Mutations in a minibinder against an archaeal HTH arsR-type protein

The target is an HTH arsR-type domain-containing protein from a Thermoproteota archaeon.

Target sequence: MNVDLLTEIMRGRGQKYRILLLAAEREVSREDVASSFGITVQAAGKELKELREMFLLEERARPNRKVYGLTELGKTVVESVRSAEQRISSEMRDKAMKIAERRLNELEARIRLAHERAEKMRKLGRDCSAVIREIERMKRERDILLRRMGKMGLRR

Starting binder sequence: DDFLTESDKFIKEFVDELADILKKYGLKLSKKQKKFIFLILKNFGLDGVKKIVNYFIKKGGLEPSSELDKLYEKFKKKQ

The two are predicted to dock like this:
Amino acid sequence: MNVDLLTEIMRGRGQKYRILLLAAEREVSREDVASSFGITVQAAGKELKELREMFLLEERARPNRKVYGLTELGKTVVESVRSAEQRISSEMRDKAMKIAERRLNELEARIRLAHERAEKMRKLGRDCSAVIREIERMKRERDILLRRMGKMGLRR
Amino acid sequence: DDFLTESDKFIKEFVDELADILKKYGLKLSKKQKKFIFLILKNFGLDGVKKIVNYFIKKGGLEPSSELDKLYEKFKKKQ
């Protein structure tokens, strides 16, 4: 067993972790693993044996075939990896939201200044139609940004 | 950062002591299994290691003992 492979399981990577995910859904035979990952039955058997030796899978008695299920430790490892992946995804979403919020604030300030400029021009009797078109363009940009921010705030 | 921290050194000592206890019951841990248990203890603490011990108890090869309890208390004291 390679130390890098142990590290890969803890990082949510590699075939061994994916086998553990499959075992979290249902008991698996070596034929199930072979079919799911496009490997030989012999190679699947080797992977399952290694995961049993790591205390992550256990053999379960079933008529006519050998199957494996997650141990208590296997469930703990899978849940820990899933939780870490969820936290990283949430952190990335939070960062994107903060960037979007900063851009929104900047855009709204620009819109306010453009309105003030247009009002000044109107009071001086000057044509402000170009400034008004700029305001409308910025408002469309704001609406797109608000829709994107709404999508980032939704959770499944 | 040092190659082995004081905490890592303590964790390794725990794993070696656990292996000695299991050996008394005829349960030999390979080097790879010891490395894995080291990682479980480091990442999941004593609760993770107890799941491995309970696996052996469930299979009927190991009995709860004061030696195991003392080892767990030694680890808790350092934490």
């Amino acid at each position: 067993m390679n130390v890098d492979l142990l590290t890969e399981i803890m990082r949510g990577r590699g075939q061994k972790y994916r086998i553990l995910l499959l075992a979290a859904e249902r008991e698996v035979s070596r034929e199930d693993v072979a079919s799911s990952f496009g490997i030989t039955v012999q190679a699947a058997g080797k992977e399952l044996k290694e995961l049993r030796e790591m205390f992550l899978l256990e053999e379960r008695a079933r008529p006519n075939r050998k199957v494996y299920g997650l141990t208590e430790l296997g469930k703990t490892v899978v849940e820990s990896v899933r939780s870490a992946e969820q936290r990283i995804s949430s952190e990335m979403r939070d960062k994107a939201m903060k960037i979007a919020e900063r851009r929104l604030n900047e855009l709204e300030a620009r819109i306010r200044l453009a309105h003030e400029r247009a009002e000044k021009m109107r009071k001086l009797g000057r044509d402000c139609s170009a400034v008004i078109r700029e305001i409308e363009r910025m408002k469309r940009e704001r609406d797109i940004l608000l829709r994107r921010m709404g999508k980032m705030g939704l959770r499944r | 950062d040092d190659f082995l921290t004081e905490s890592d050194k303590f964790i390794k000592e725990f794993v070696d002591e656990l292996a000695d206890i299991l050996k008394k019951y005829g349960l030999k841990l390979s080097k790879k299994q010891k490395k894995f248990i080291f990682l479980i203890l480091k990442n999941f603490g004593l609760d993770g290691v107890k799941k491995i011990v309970n696996y052996f108890i469930k299979k009927g090869g190991l009995e709860p003992s004061s030696e195991l309890d003392k080892l767990y208390e030694k680890f808790k004291k350092k934490q």

All structures and effects on binding described here are computed predictions, not measurements.

Trial 1 applies F44N, K51Q and F56M to the starting binder, which is the incumbent, or best design so far. Predicted affinity falls sharply, and the variant cannot be placed reliably on the target. In the incumbent, F44 on helix 2 lies against target M10, T76, V77 and S80. On helix 3, K51 meets target E72, L73 and T76, and F56 meets target F55. A small polar asparagine seems a poor substitute for a ring on a largely nonpolar patch, although any of the mutations could contribute.

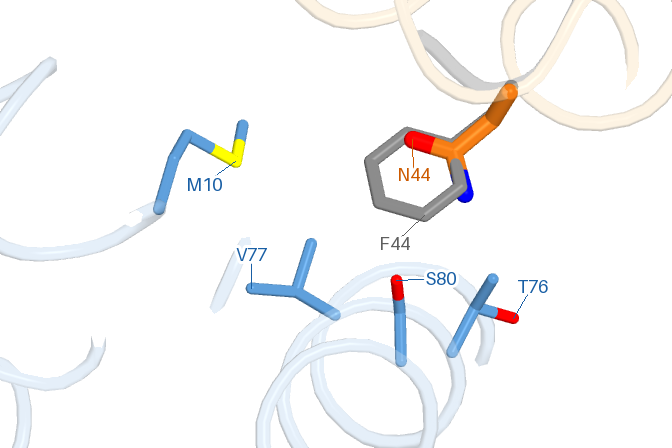
F44N overlaid on the incumbent's pose near target M10, T76, V77 and S80, with the old side chain gray, the new one orange and target residues blue. Here and below, any dashes link polar atoms that lie close in one sampled model; the discussion ignores those that don't recur across predictions.

Trial 2 combines K35I, F44Y and I52M, and is flagged as a large predicted affinity loss. No dependable binding mode emerges. Binder K35 has no stable partner, whereas I52 rests on target F55 and L73. Tyrosine keeps the ring at position 44 but adds a hydroxyl that may be hard to accommodate, and methionine trades the branched shape of I52 for a flexible chain.

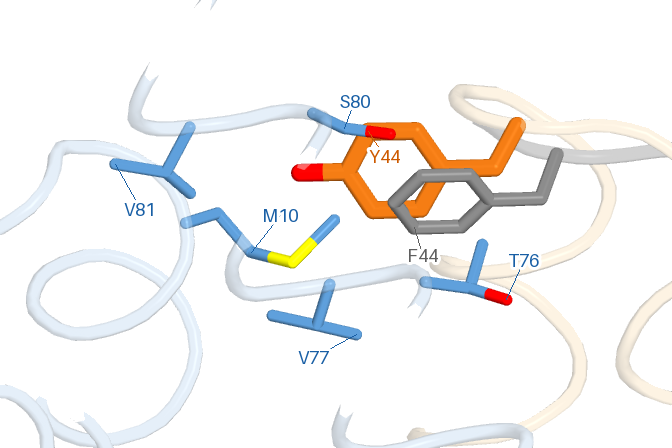
F44Y with target M10, T76, V77, S80 and V81.

Trial 3 introduces L39F, F44E and F56L, which are expected to make the binder far inferior to the incumbent. Its placement is uncertain. Binder L39, on helix 2, originally touches target L6, and phenylalanine needs more room there. Glutamate at position 44 would bring a charge against target M10 and V77, plausibly at a high cost in lost hydration.

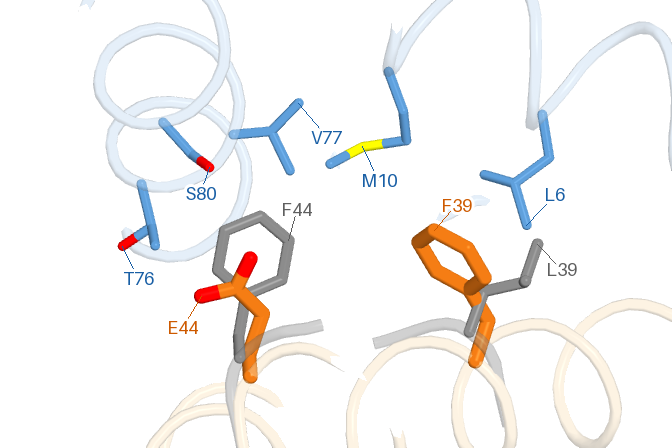
F44E and L39F with target L6, M10, T76, V77 and S80.

In trial 4, with F44L, I52V and L71P, predicted affinity drops steeply. The complex is again poorly defined. Leucine and valine remain hydrophobic but are smaller than the residues they replace, so they may underfill the contacts around target V77 and L73. Binder L71 makes no lasting target contact, but a proline could disrupt helix 4, where it sits.

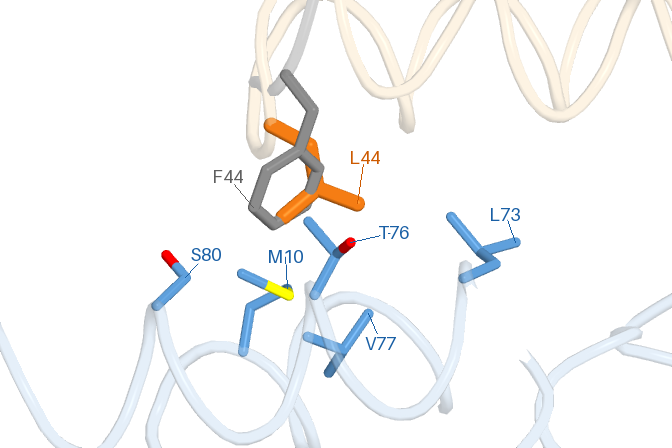
F44L with target M10, L73, T76, V77 and S80.

Trial 5 tests L4M, D16N and I40V, and the prediction flags a major loss of affinity. The binder finds no reliable position. Of the mutated residues, only I40 on helix 2 steadily touches the target, at L73; L4 is in a loop and D16 in helix 1. Removing a methyl group may loosen that contact, although so large an effect could also involve the binder's own fold.

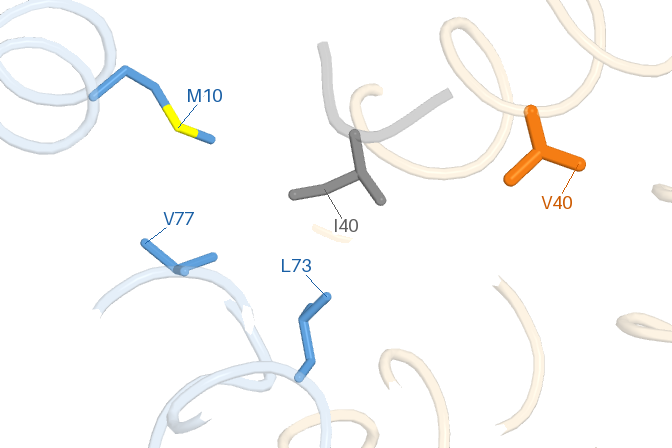
I40V overlaid on the incumbent's pose, with target M10, L73 and V77.

Trial 6 brings together K28D, G45D and Y55F, leaving a binder predicted to be much weaker than the incumbent. No trustworthy pose results. Binder Y55, on helix 3, lies against target F55, and the mutation removes only its hydroxyl. Binder K28 and G45 are loop residues without steady target contacts, so the interface offers little explanation. Glycine permits backbone angles that other residues disfavor, and its replacement might strain the turn after helix 2.

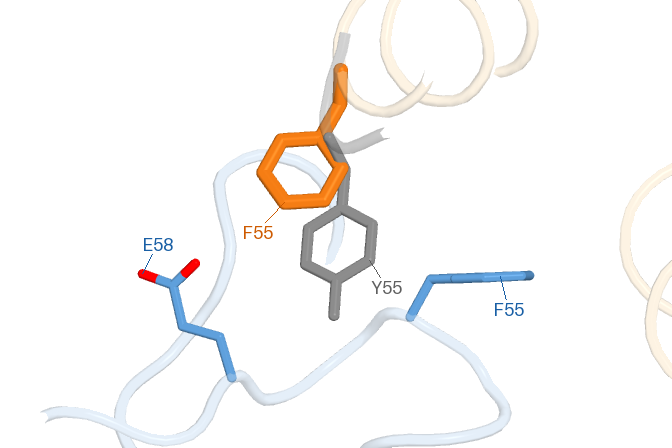
Binder mutation Y55F with target F55 and E58.

Following L29V, Q33E and I52V in trial 7, computed affinity decreases greatly. The binding mode is unresolved. In the incumbent, Q33 on helix 2 hydrogen-bonds to the backbone of target E53 and leans on target F55, which binder loop residue L29 only grazes. Glutamate lacks the amide hydrogens that can be donated to a backbone carbonyl, and it puts a negative charge near an acidic residue. Valine also shortens the reach of position 52.

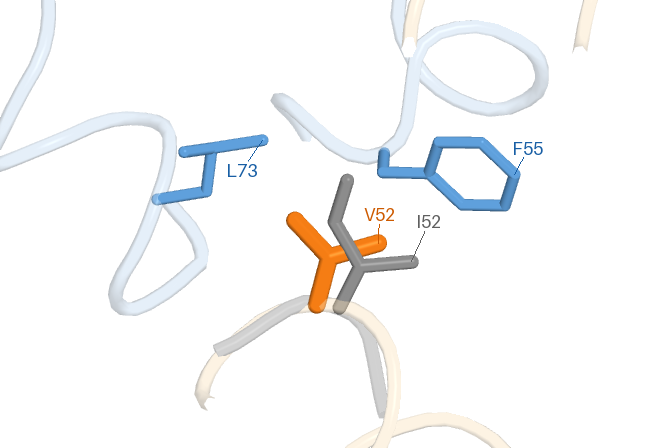
I52V overlaid on the incumbent's pose, with target F55 and L73.

Trial 8, comprising L29W, Q33Y and F56L, is flagged for a severe drop in predicted affinity. Binder Y33 touches target M1, giving up the hydrogen bond to E53 and the contact with F55. Binder L56 still reaches target F55, but W29 has no steady partner. Elsewhere, binder K35 gains target V3, while binder F36 loses target L56 and binder I37 loses target F55. New contacts at the target's N terminus apparently do not compensate for a looser hold on its F55 loop.

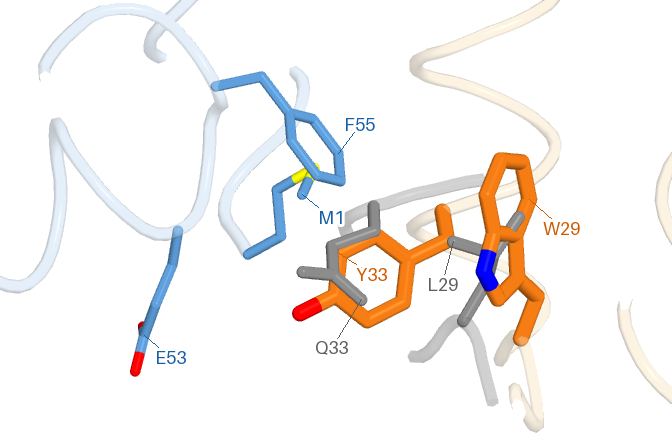
Q33Y and L29W with target M1, E53 and F55.

Trial 9 makes K32T, F36M and I37V, all on helix 2, and the binder is predicted to be superior to the incumbent. Binder T32 gives up the lysine's contact with target M1, and V37 only brushes target F55. Binder M36 keeps target L6, M54 and F55, but not the L56 and L73 contacts of the phenylalanine. These losses do not explain the gain. A flexible methionine may let the helix settle more comfortably, but its effect is not isolated. All three mutations are carried forward in the new incumbent.

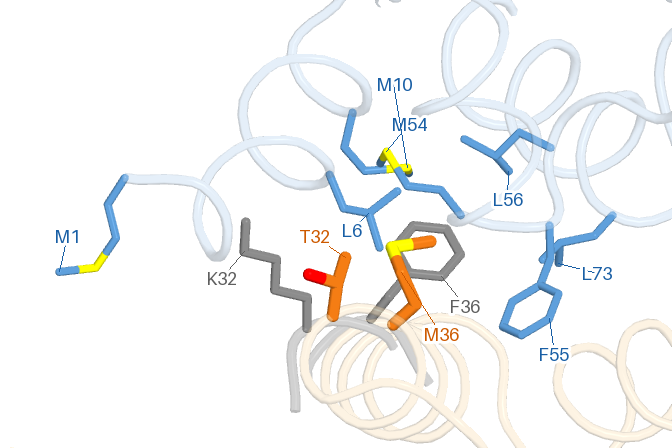
F36M and K32T with target M1, L6, M10, M54, F55, L56 and L73.

Trial 10 adds L39M, I52V and Y55K, and modelled affinity falls far below that of the new incumbent. Binder M39 preserves the contact with target L6, while V52 keeps target F55 but loses L73. Binder Y55, which in the incumbent touches target F55 and T71, becomes a lysine that forms a salt bridge with target E58 instead. Binder K58 loses its own bridge to E58, and binder K51 leaves target L73. One ion pair thus replaces another while nonpolar contact is lost, probably a poor exchange.

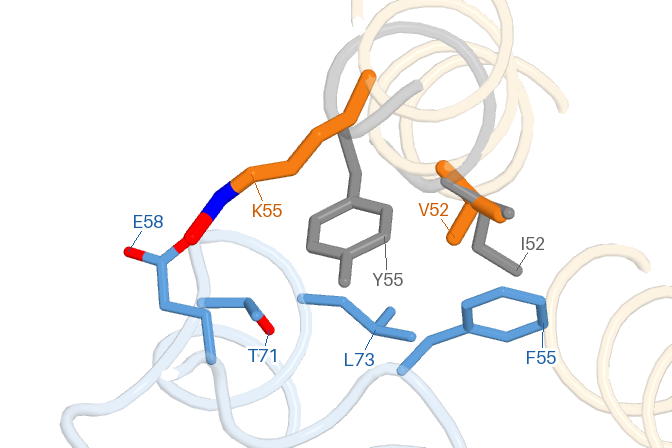
Y55K and I52V with target F55, E58, T71 and L73.

Trial 11 uses L29K, I52L and F56L, and is flagged as a large expected loss of affinity. The variant has no well-defined pose. All three positions border target F55 in the incumbent. Leucine matches isoleucine in size but branches differently, and at position 56 it removes an aromatic partner for the target's ring. Shape may therefore matter here as well as hydrophobicity, though the new charge at position 29 is a further variable.

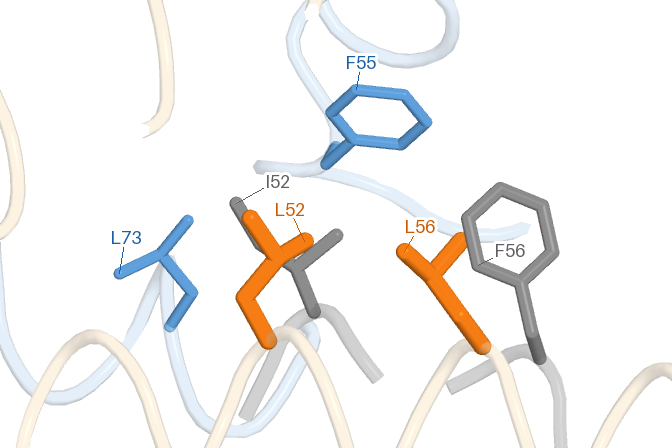
I52L and F56L with target F55 and L73.

In trial 12, V37A, L39F and Y55W presumably make the binder inferior to the incumbent, by a plain margin in the prediction. Binder A37 loses the valine's faint touch on target F55, and F39 remains against target L6. Binder W55 holds target F55 but not T71, and binder K59 comes near the like charge of target R52. The larger rings find no new partners, and repulsion may add to the cost.

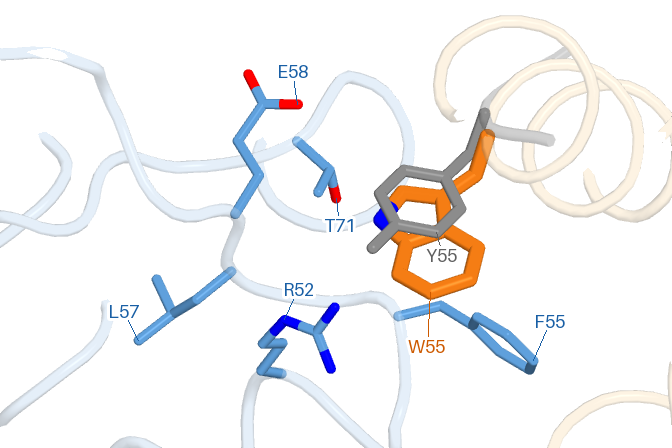
Y55W with target R52, F55, L57, E58 and T71.

With L39M, F44Y and G48L in trial 13, predicted affinity declines sharply. The binder is not confidently docked. Binder G48, on helix 3, lies just within reach of target L73, so a leucine there could crowd the interface. Tyrosine at position 44 accompanies a large loss, as in trial 2, which is consistent with an unwelcome hydroxyl but does not establish it.

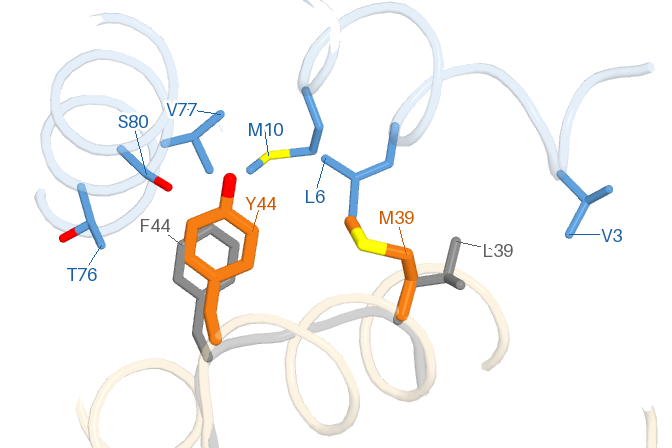
F44Y and L39M overlaid on the incumbent's pose, with target V3, L6, M10, T76, V77 and S80.

Trial 14 carries Q33H, L39I and K58Y, and is flagged for a steep fall in computed affinity. No reliable complex is obtained. Histidine can donate a hydrogen bond, but its rigid ring may not reach the target E53 backbone as glutamine does. Tyrosine cannot keep the salt bridge between binder K58 and target E58, and isoleucine changes the shape presented to target L6.

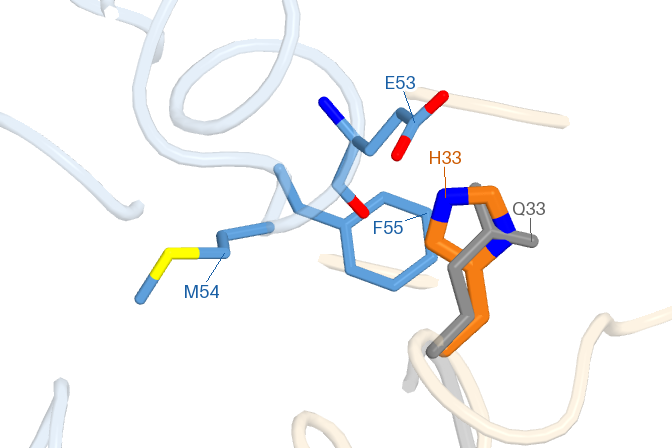
Q33H overlaid on the incumbent's pose, with target E53, M54 and F55.

Trial 15 introduces M36D, F44L and N54D, giving a binder expected to be far inferior to the incumbent. Its pose is uncertain. Aspartate at position 36 would put a short, charged group among target L6, M54 and F55, a likely penalty compounded by removal of the F44 ring. Binder N54, on helix 3, has no consistent target contact to lose.

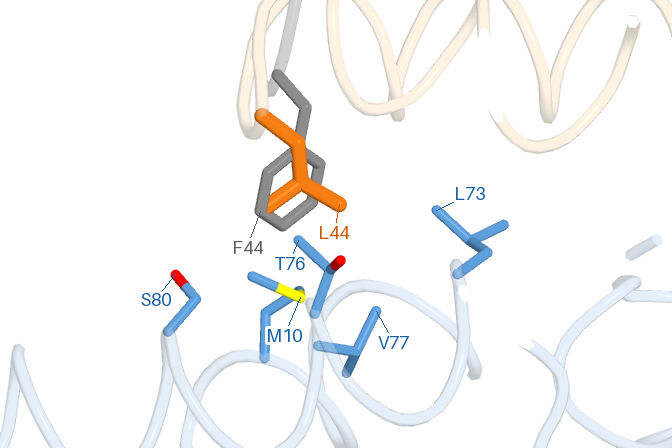
F44L with target M10, L73, T76, V77 and S80.

After L29W, K35M and L39G in trial 16, predicted affinity plainly decreases. Binder W29 now rests on target F55, and M35 keeps the lysine's contact with target V3, but G39 scarcely reaches target L6. Binder Y55 shifts from target F55 and T71 to E58, and the salt bridge from binder K58 disappears. Glycine removes a hydrophobic side chain and tends to destabilize helices, which may outweigh the new tryptophan contact.

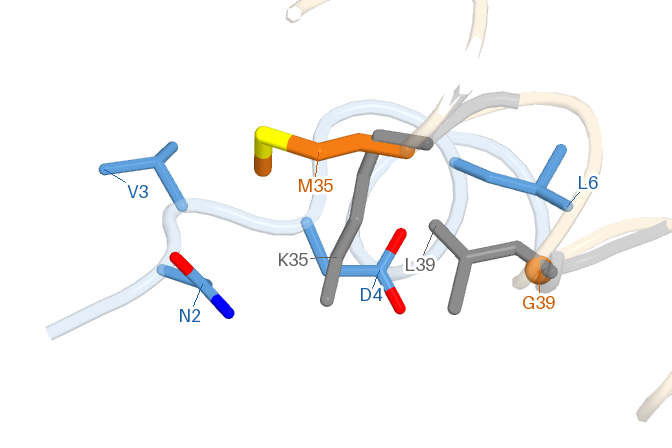
K35M and L39G with target N2, V3, D4 and L6.

Trial 17 combines F44M, I52V and F56M, and the flag is a large predicted loss of affinity. Binder M44 touches target L73, T76 and V77, no longer reaching M10 or S80. Binder V52 loses target L73, and M56 only skims target F55. The hydrogen bond from binder Q33 is also lost, as are the contacts of binder L39 with target L6 and of binder Y55 with target F55; Y55 meets target E58 instead. Slimmer side chains at these central positions appear to unsettle both helices.

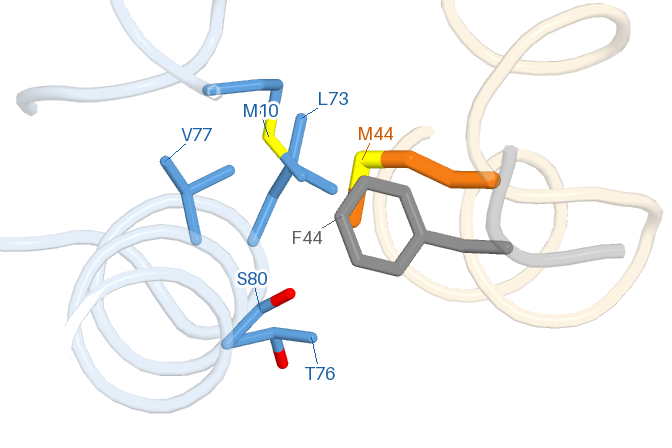
F44M with target M10, L73, T76, V77 and S80.

Trial 18 makes L29I, L39M and Y55Q, and the binder is predicted to be superior to the incumbent. Binder Q55 retains the tyrosine's contacts with target F55 and T71 and adds a hydrogen bond to the F55 backbone. Binder M39 extends to target V3 as well as L6, binder M36 gains target L56, and I29 makes no steady contact. An amide probably suits the accessible backbone of this target loop. L39M also appears in the much poorer variants of trials 10 and 13, so the gain belongs to the combination. All three mutations are kept.

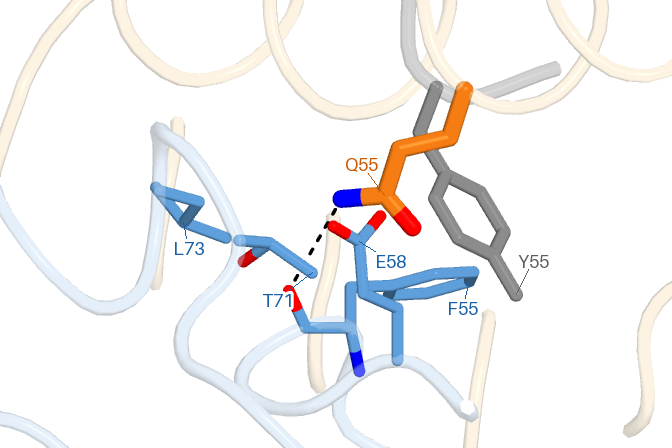
Y55Q with target F55, E58, T71 and L73.

The best design overall is that of trial 18, which carries L29I, K32T, F36M, I37V, L39M and Y55Q. It has a confidently modelled interface and is predicted to bind better than the starting binder.

Final binder sequence: DDFLTESDKFIKEFVDELADILKKYGLKISKTQKKMVFMILKNFGLDGVKKIVNQFIKKGGLEPSSELDKLYEKFKKKQ

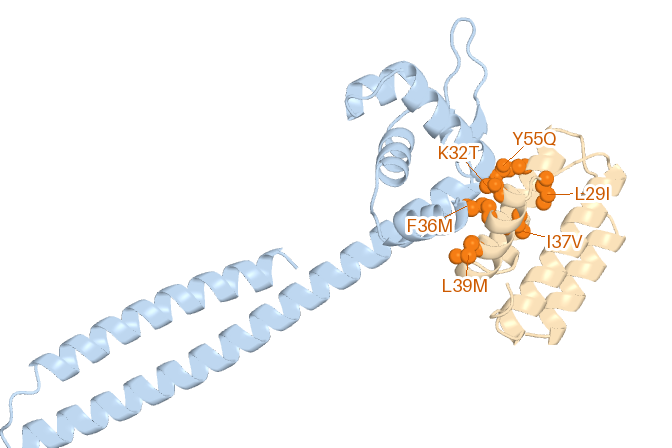
The final complex, with the target pale blue, the binder pale orange and side chains that differ from the start shown as orange spheres.

The predictions favor a hydrophobic face on binder helices 2 and 3, edged by neutral amides that bond to the target's backbone. Binder F44 covers target M10, T76, V77 and S80, while I40 and I52 meet target L73, and I52 and F56 meet target F55. Binder K51 lies along target E72 and L73 and hydrogen-bonds to T76. Flexible methionines suit binder position 36, against target L6, M54, F55 and L56, and position 39, against target V3 and L6. Glutamines at binder positions 33 and 55 engage the backbone of target E53 and F55, respectively.

The predictions disfavor replacing binder Q33, I40, F44, I52 or F56, even conservatively, since every variant that does so fares far worse. They also argue against putting charge on the nonpolar patches, stripping the side chain from position 39, or trading contact with target F55 and L73 for a peripheral salt bridge. Because every trial changes several residues at once, these preferences for individual positions remain inferences.